Mutational analysis of a minibinder against an mRNA interferase

The target was an mRNA interferase from the Parcubacteria group, possibly a single domain of that protein.

Target sequence: MYIPDQGDIIYFNFSPSVGREQKGVRPAMVISRDIFNQSSGLAVVCPITSKQKNYPFEVLVEADQIYGFALIDQARAIDYNAREFKFISRAGAALIEEIKAKFISIVS

Starting minibinder sequence: SRELIMRLRDVLNKVHAMAKTDKKIAREYQALLSLMDAVSDYEERIGGEDPEAVERAYEEMLDIAEAAANREPDAMERLQALKARLEQ

Here is the predicted structure of the unmutated complex.
Amino acid sequence: MYIPDQGDIIYFNFSPSVGREQKGVRPAMVISRDIFNQSSGLAVVCPITSKQKNYPFEVLVEADQIYGFALIDQARAIDYNAREFKFISRAGAALIEEIKAKFISIVS
Amino acid sequence: SRELIMRLRDVLNKVHAMAKTDKKIAREYQALLSLMDAVSDYEERIGGEDPEAVERAYEEMLDIAEAAANREPDAMERLQALKARLEQ
């Protein structure tokens, strides 16, 4: 079985969800580490949109023919065994470090 | 439906793989990512009032993704038309 790893880019259906969180199918980046993912059964993911929205916490994603903007402030924990996801590609190390730095700046 | 979303993701991954060696398909794949945003925005606006319209939008998006995977010449035109309709 596939275990999500930090830097994986996946298709994920954010629907259905409770309340107003339905976002439909879109690419997302896994930001939590595989050790956490494996032990918890959860993965923290950020949605990727194709349009720049000029939010202060968006990060440009250019990886393996994928172009979009990761929305760091919309990170969400998902149960990847109960919810279906589909691997697309992996982000490069530089992009992973940029996203981590953005997350740290929010909470530090 | 769940089956529709599973098929869509499989076809999108096929198009993604083709995009690595085909510039026309690369443009179509990028446009499909943009269409996914439009469908998601549409679902957010309409889904409570008309869930069947959202299902039809996903079905049409799947048809377009399959057209791209089959190298049909009208895939981009159909994509742009659906996106425009959903965004009005």

All structures and binding changes were computed rather than measured, reflecting a model's assessment of each variant's interface.

The binder was first modified through R2N, I5Y and Q30W, and its predicted affinity fell sharply. In the starting design, Arg2 on helix 1 formed a salt bridge with target Glu84, and Ile5 lay against target Val25. Gln30 on helix 2 rested on target Tyr67 and hydrogen-bonded to its backbone. The variant could not be placed reliably on the target, so its contacts were unknown. The lost charge or either bulky aromatic ring may have been responsible. The starting design remained the baseline.

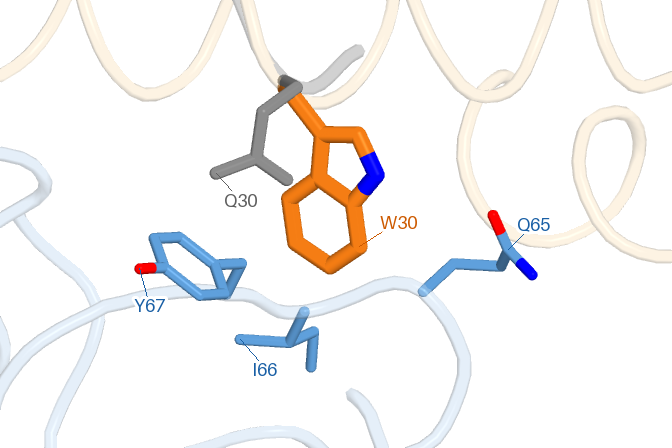
Q30W near target Gln65, Ile66 and Tyr67, overlaid on the earlier pose, with the old side chain gray, the new one orange and target residues blue. Here and below, any dashes link polar atoms that lie close in one sampled model; the text goes by what most predictions agree on, which may be fewer bonds.

With I5L, A19T and Y29V, the binder was predicted to hold the target far less firmly. Ile5 had contacted target Val25, Ala19 had only grazed target Gln65, and Tyr29 on helix 2 had hydrogen-bonded to target Tyr11. Valine cannot make that side-chain bond, and both valine and threonine are β-branched residues that tend to destabilize helices. Either effect may have contributed, but no dependable model of the complex emerged, and the baseline was kept.

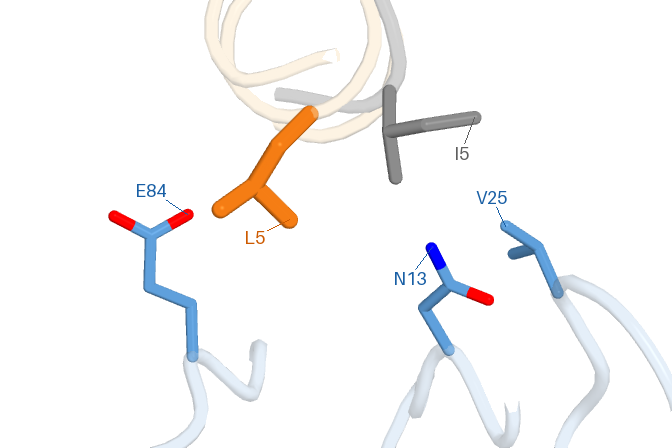
I5L overlaid on the earlier pose, beside target Asn13, Val25 and Glu84.

For N13L, the predicted outcome was a gain of affinity. The binder's Asn13, on helix 1, had touched target Tyr11 and hydrogen-bonded to the backbone of target Phe87. Leucine gave up that bond but packed against target Tyr11, Lys86 and Ile88. An aromatic ring, the aliphatic stem of a lysine and an isoleucine make a largely nonpolar surface, which probably suited leucine better than an amide. On helix 2, Tyr29 gained contact with target Gln65 and Ile66, Gln30 moved its hydrogen bond from the backbone of target Tyr67 to that of Gln65, and Met36 lost contact with target Arg26. This design became the baseline.

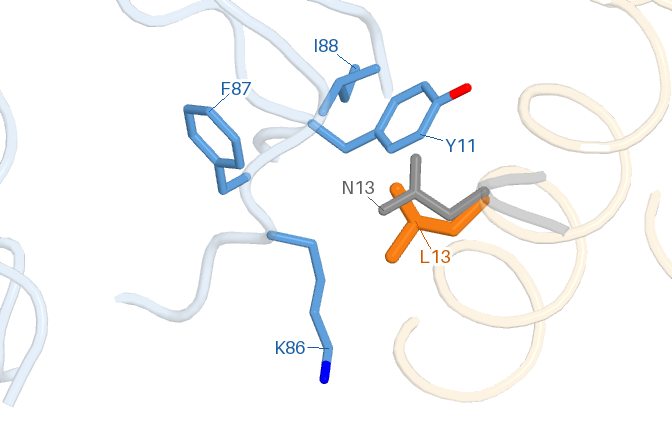
N13L with target Tyr11, Lys86, Phe87 and Ile88.

Relative to the new baseline, R2K seemed to leave modelled complex formation unaffected. Arg2 had formed a salt bridge with target Glu84, whereas lysine, despite sharing its charge, found no lasting partner. This bridge at the start of helix 1 therefore appeared to contribute little. The mutation was not retained.

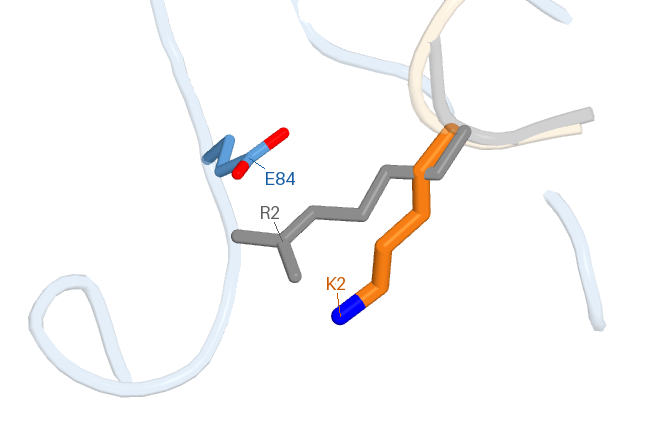
R2K with target Glu84.

When the binder was modified through L12M, L13Y and E44Q, its predicted affinity fell. Met12 preserved the contact of Leu12 with target Tyr11, but Tyr13 touched only target Lys86, losing the packing that leucine had made on Tyr11 and Ile88. On helix 2, Gln44 stayed against target Lys23 and added a hydrogen bond to the backbone of target Gly19. Elsewhere in the binder, Arg9 reached target Phe85 and Tyr29 left target Gln65. A poor fit of the larger, more rigid tyrosine was a plausible cause, although it was not tested alone. The baseline stood.

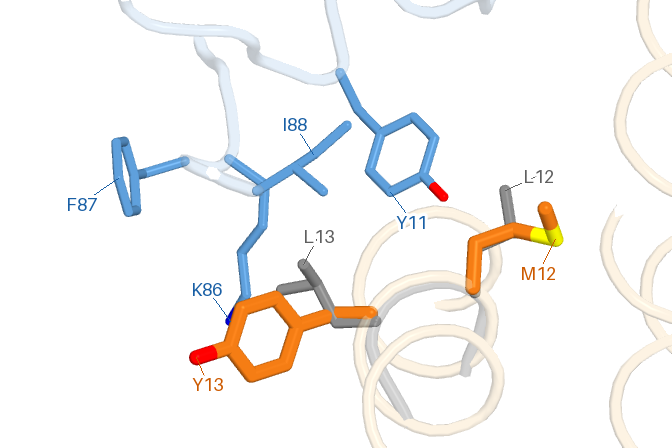
L13Y and L12M with target Tyr11, Lys86, Phe87 and Ile88.

With H16Y, the binder was expected to hold the target much less firmly. His16 on helix 1 had hydrogen-bonded to the backbone of target Asp64 and leaned on target Ile88. The larger ring may have been unable to reproduce that arrangement in this sequence, but the variant's placement was too uncertain for contacts to supply an explanation. The design was set aside.

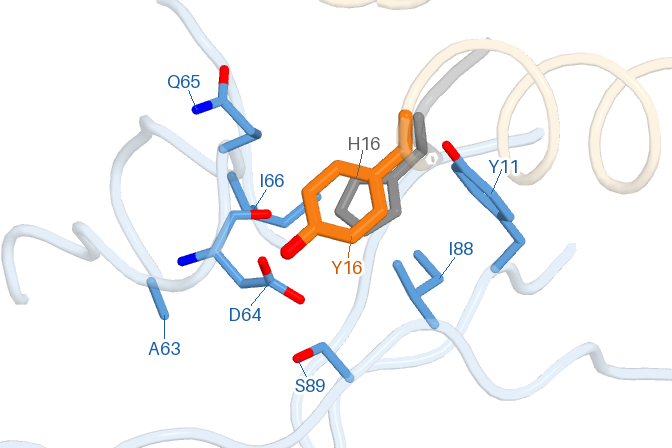
H16Y overlaid on the earlier pose, near target Asp64, Gln65, Ile66, Ile88 and Ser89.

For H16N, D41E and E43R together, the predicted outcome was a large loss of affinity, again without a reliable pose. Asparagine may have been too short to replace His16 between target Asp64 and Ile88. On helix 2, D41E lengthened a side chain that had formed a salt bridge with target Lys51. E43R reversed the charge of a residue that had hydrogen-bonded to target Ser15 and lain against target Lys23, possibly introducing repulsion. These effects could not be separated, and none of the mutations was kept.

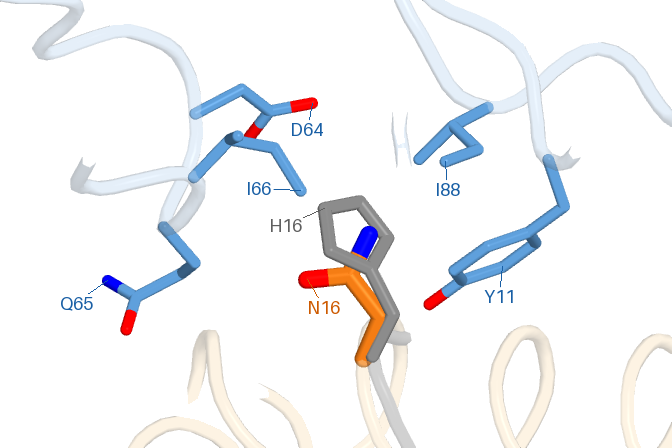
H16N overlaid on the earlier pose, near target Tyr11, Asp64, Gln65, Ile66 and Ile88.

Relative to the baseline, H16R was predicted to disfavor complex formation strongly. Arginine might seem a natural partner for target Asp64, but histidine had bonded to that residue's backbone, not its carboxylate. A long, flexible, charged side chain may also have been a poor substitute for a ring against target Ile88. No trustworthy pose was available to check this reading, and the baseline was unchanged.

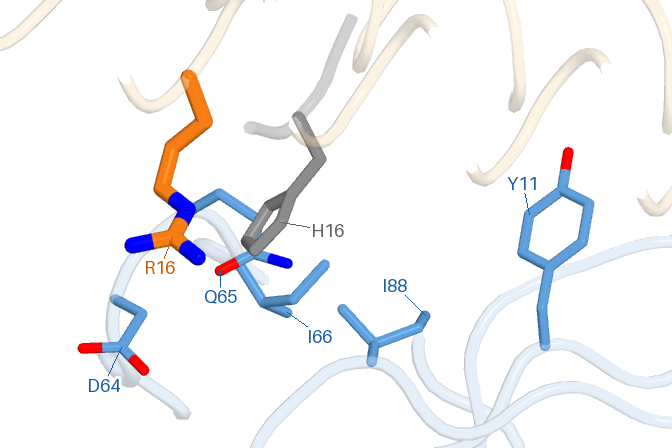
H16R with target Tyr11, Asp64, Gln65, Ile66 and Ile88.

The binder was next modified through R9T, H16M and A26Y, and its computed affinity fell steeply. Arg9 on helix 1 had packed against target Tyr11, Glu84 and Lys86, holding Glu84 by both a salt bridge and a hydrogen bond to its backbone. The short threonine retained only Tyr11 and Lys86. Met16 touched target Gln65 and Ile88 but lacked the hydrogen bond to Asp64, while Tyr26 on helix 2 settled against target Gln65, which alanine had scarcely reached. New contacts from binder Lys20 to target Gln65 and from binder Met36 to target Arg26 also appeared. The losses at positions 9 and 16 probably outweighed these additions, and the design was dropped.

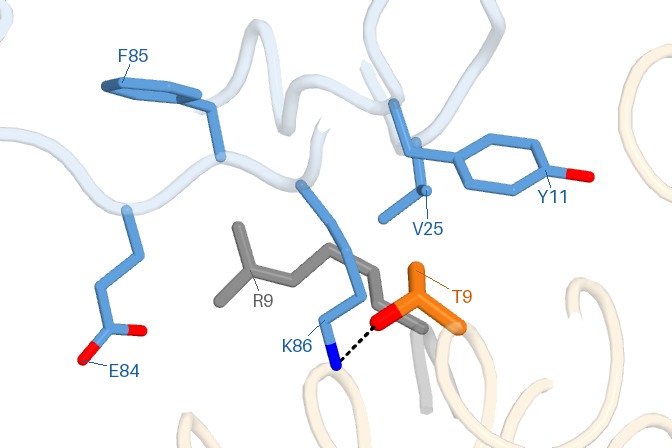
R9T with target Tyr11, Val25, Glu84, Phe85 and Lys86.

With I5V, R9F and H16Y, the binder was predicted to hold the target far more firmly. Phe9 surrendered the polar bonds of arginine but spread across target Tyr11, Phe12, Asn13, Val25, Glu84, Phe85 and Lys86, a surface formed mostly by strands and apparently well matched to a flat, nonpolar ring. One helical turn away, Val5 kept the contact with target Val25 and added Glu84. Tyr16 exchanged the hydrogen bond to the backbone of target Asp64 for one to target Ser89, and lay against Asp64, Gln65, Ile66 and Ile88. The backbone of binder Leu12 also gained a hydrogen bond to target Tyr11, while binder Glu43 lost contact with target Lys23.

Because H16Y alone had been strongly unfavorable in the same baseline, the reversal depended on I5V, R9F or both. Phe9 may have seated helix 1 in a way that accommodated Tyr16, although no design isolated its contribution. All three mutations were carried into the new baseline.

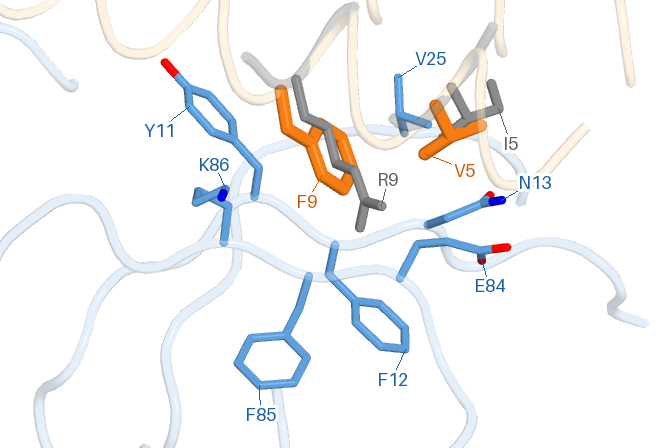
R9F and I5V with target Tyr11, Phe12, Asn13, Val25, Glu84, Phe85 and Lys86.

For K14E, the predicted outcome was essentially no change in affinity. Neither lysine nor glutamate at this helix 1 position made a persistent contact with the target, which probably explained why the charge reversal was tolerated. Lys14 was retained.

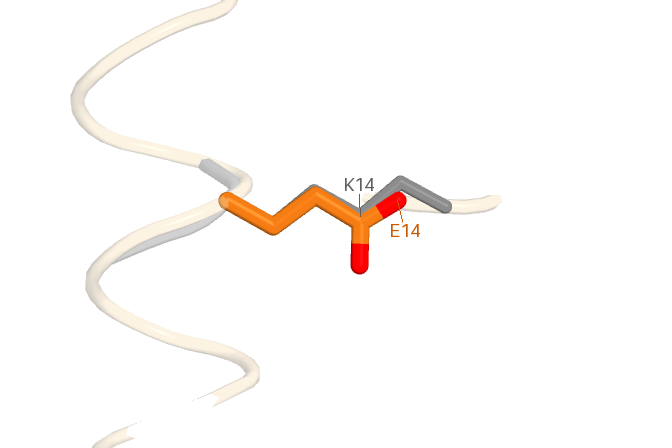
K14E, with no target residue near enough to be drawn.

Relative to the baseline, E43S seemed to disfavor modelled complex formation severely. Glu43 on helix 2 had hydrogen-bonded to Ser15 in a target loop, whereas the shorter serine made no stable contact. Binder Ser40 also lost its hydrogen bond to the backbone of target Lys23, and binder Phe9 and Leu33 separated from target Asn13 and Pro27, respectively. New packing of binder Met36 on target Tyr11 and Arg26, and of Ser40 on target Gly24, did not compensate. The reach of glutamate may thus have helped to anchor this end of the helix, and Glu43 stayed in the baseline.

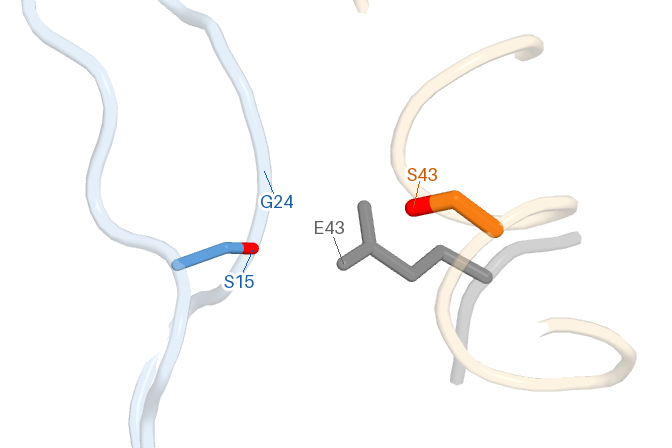
E43S with target Ser15 and Gly24.

When the binder was modified through R2K, E66K and R71G, its predicted affinity held about steady. In this baseline Arg2 simply rested against target Glu84, and lysine did the same. Binder positions 66, on helix 3, and 71, in a loop, had no regular contact with the target before or after mutation. The design was not adopted.

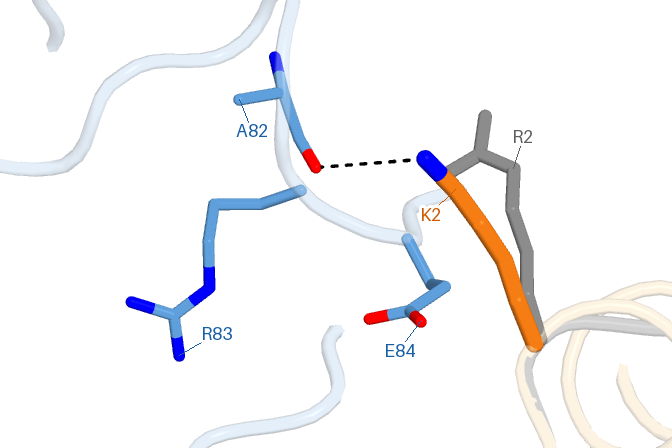
R2K with target Ala82, Arg83 and Glu84.

With M6L, the binder was expected to hold the target about as firmly as before. Leucine took over the contact of Met6, on helix 1, with target Glu84, consistent with an exchange between similarly sized nonpolar residues. Binder Val5 gained contact with target Asn13, while binder Leu13 and Tyr16 lost their packing on target Tyr11 and Asp64, respectively, with little apparent net effect. Met6 was kept.

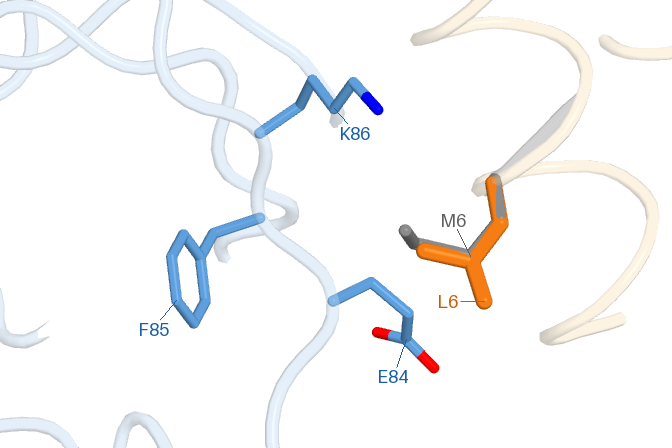
M6L with target Glu84, Phe85 and Lys86.

For A26K, the prediction was no appreciable change in affinity. Like alanine, lysine at this helix 2 position only brushed target Gln65, although binder Lys20 now packed against that residue. Position 26 appeared peripheral enough to accept a long, charged side chain without benefiting from it, and the baseline remained.

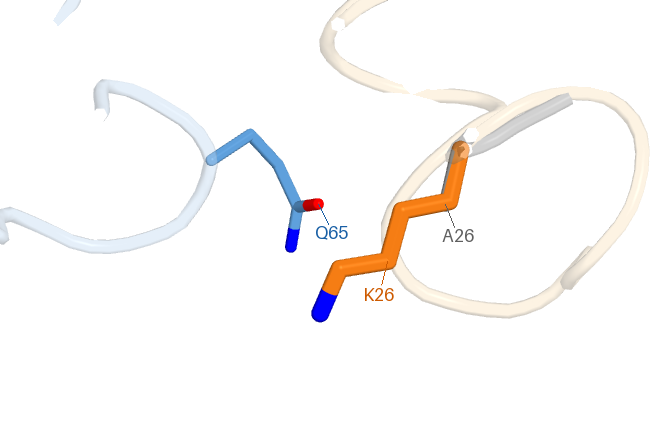
A26K with target Gln65.

Relative to the baseline, M18Q, S34A and G48E were predicted to disfavor complex formation. Binder positions 18, on helix 1, and 48, on helix 2, made no sustained contact in either design, and residue 34 only skimmed target Ser50 whether serine or alanine. Binder Ser40 gained a hydrogen bond to the backbone of target Val25, and binder Phe9 lost contact with target Asn13. These small shifts did not clearly explain the decline, and the mutations were discarded.

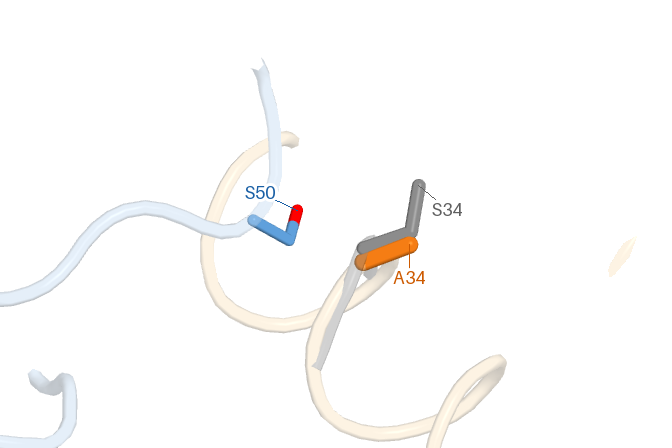
S34A with target Ser50.

The best design overall combined I5V, R9F, N13L and H16Y. Its interface was modelled with confidence, and its predicted binding was far better than that of the starting design.

Final minibinder sequence: SRELVMRLFDVLLKVYAMAKTDKKIAREYQALLSLMDAVSDYEERIGGEDPEAVERAYEEMLDIAEAAANREPDAMERLQALKARLEQ

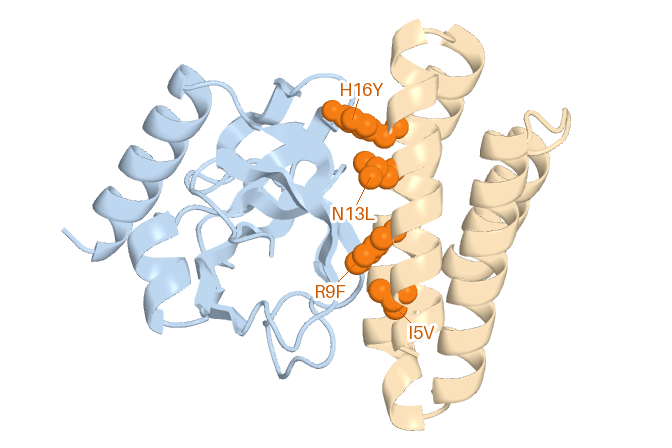
The whole final complex, with the target pale blue, the binder pale orange and side chains that differ from the start shown as orange spheres.

Taken together, the predictions favored a binder whose first helix laid nonpolar and aromatic side chains across the target's strands around Tyr11, Val25, Lys86 and Ile88. Leucine was preferred to asparagine at binder position 13, while Phe9 and Tyr16 were favored as a set with Val5. Binder Asp10 and Lys20 flanked this patch through salt bridges to target Lys86 and Asp64. Helix 2 supplied much of the polar recognition, with Tyr29 bonded to target Tyr11, Asp37 to target Arg26 and Ser50, Ser40 to target Lys23 and Arg26, Asp41 to target Lys51, and Glu43 to target Ser15. Of these helix 2 residues, only Glu43 was tested alone.

The predictions argued against shortening binder Glu43 to serine, and against placing arginine or tyrosine at position 16 while Ile5 and Arg9 remained. Designs containing Thr9, Tyr13, Val29 or Trp30 also fared poorly, although each carried other mutations. Lysine at positions 2 and 26, leucine at position 6 and the changes at positions 14, 66 and 71 were tolerated without predicted benefit. What the models favored for this target was close nonpolar packing at binder positions 9, 13 and 16, with the hydrogen bonds and salt bridges of helix 2 left intact.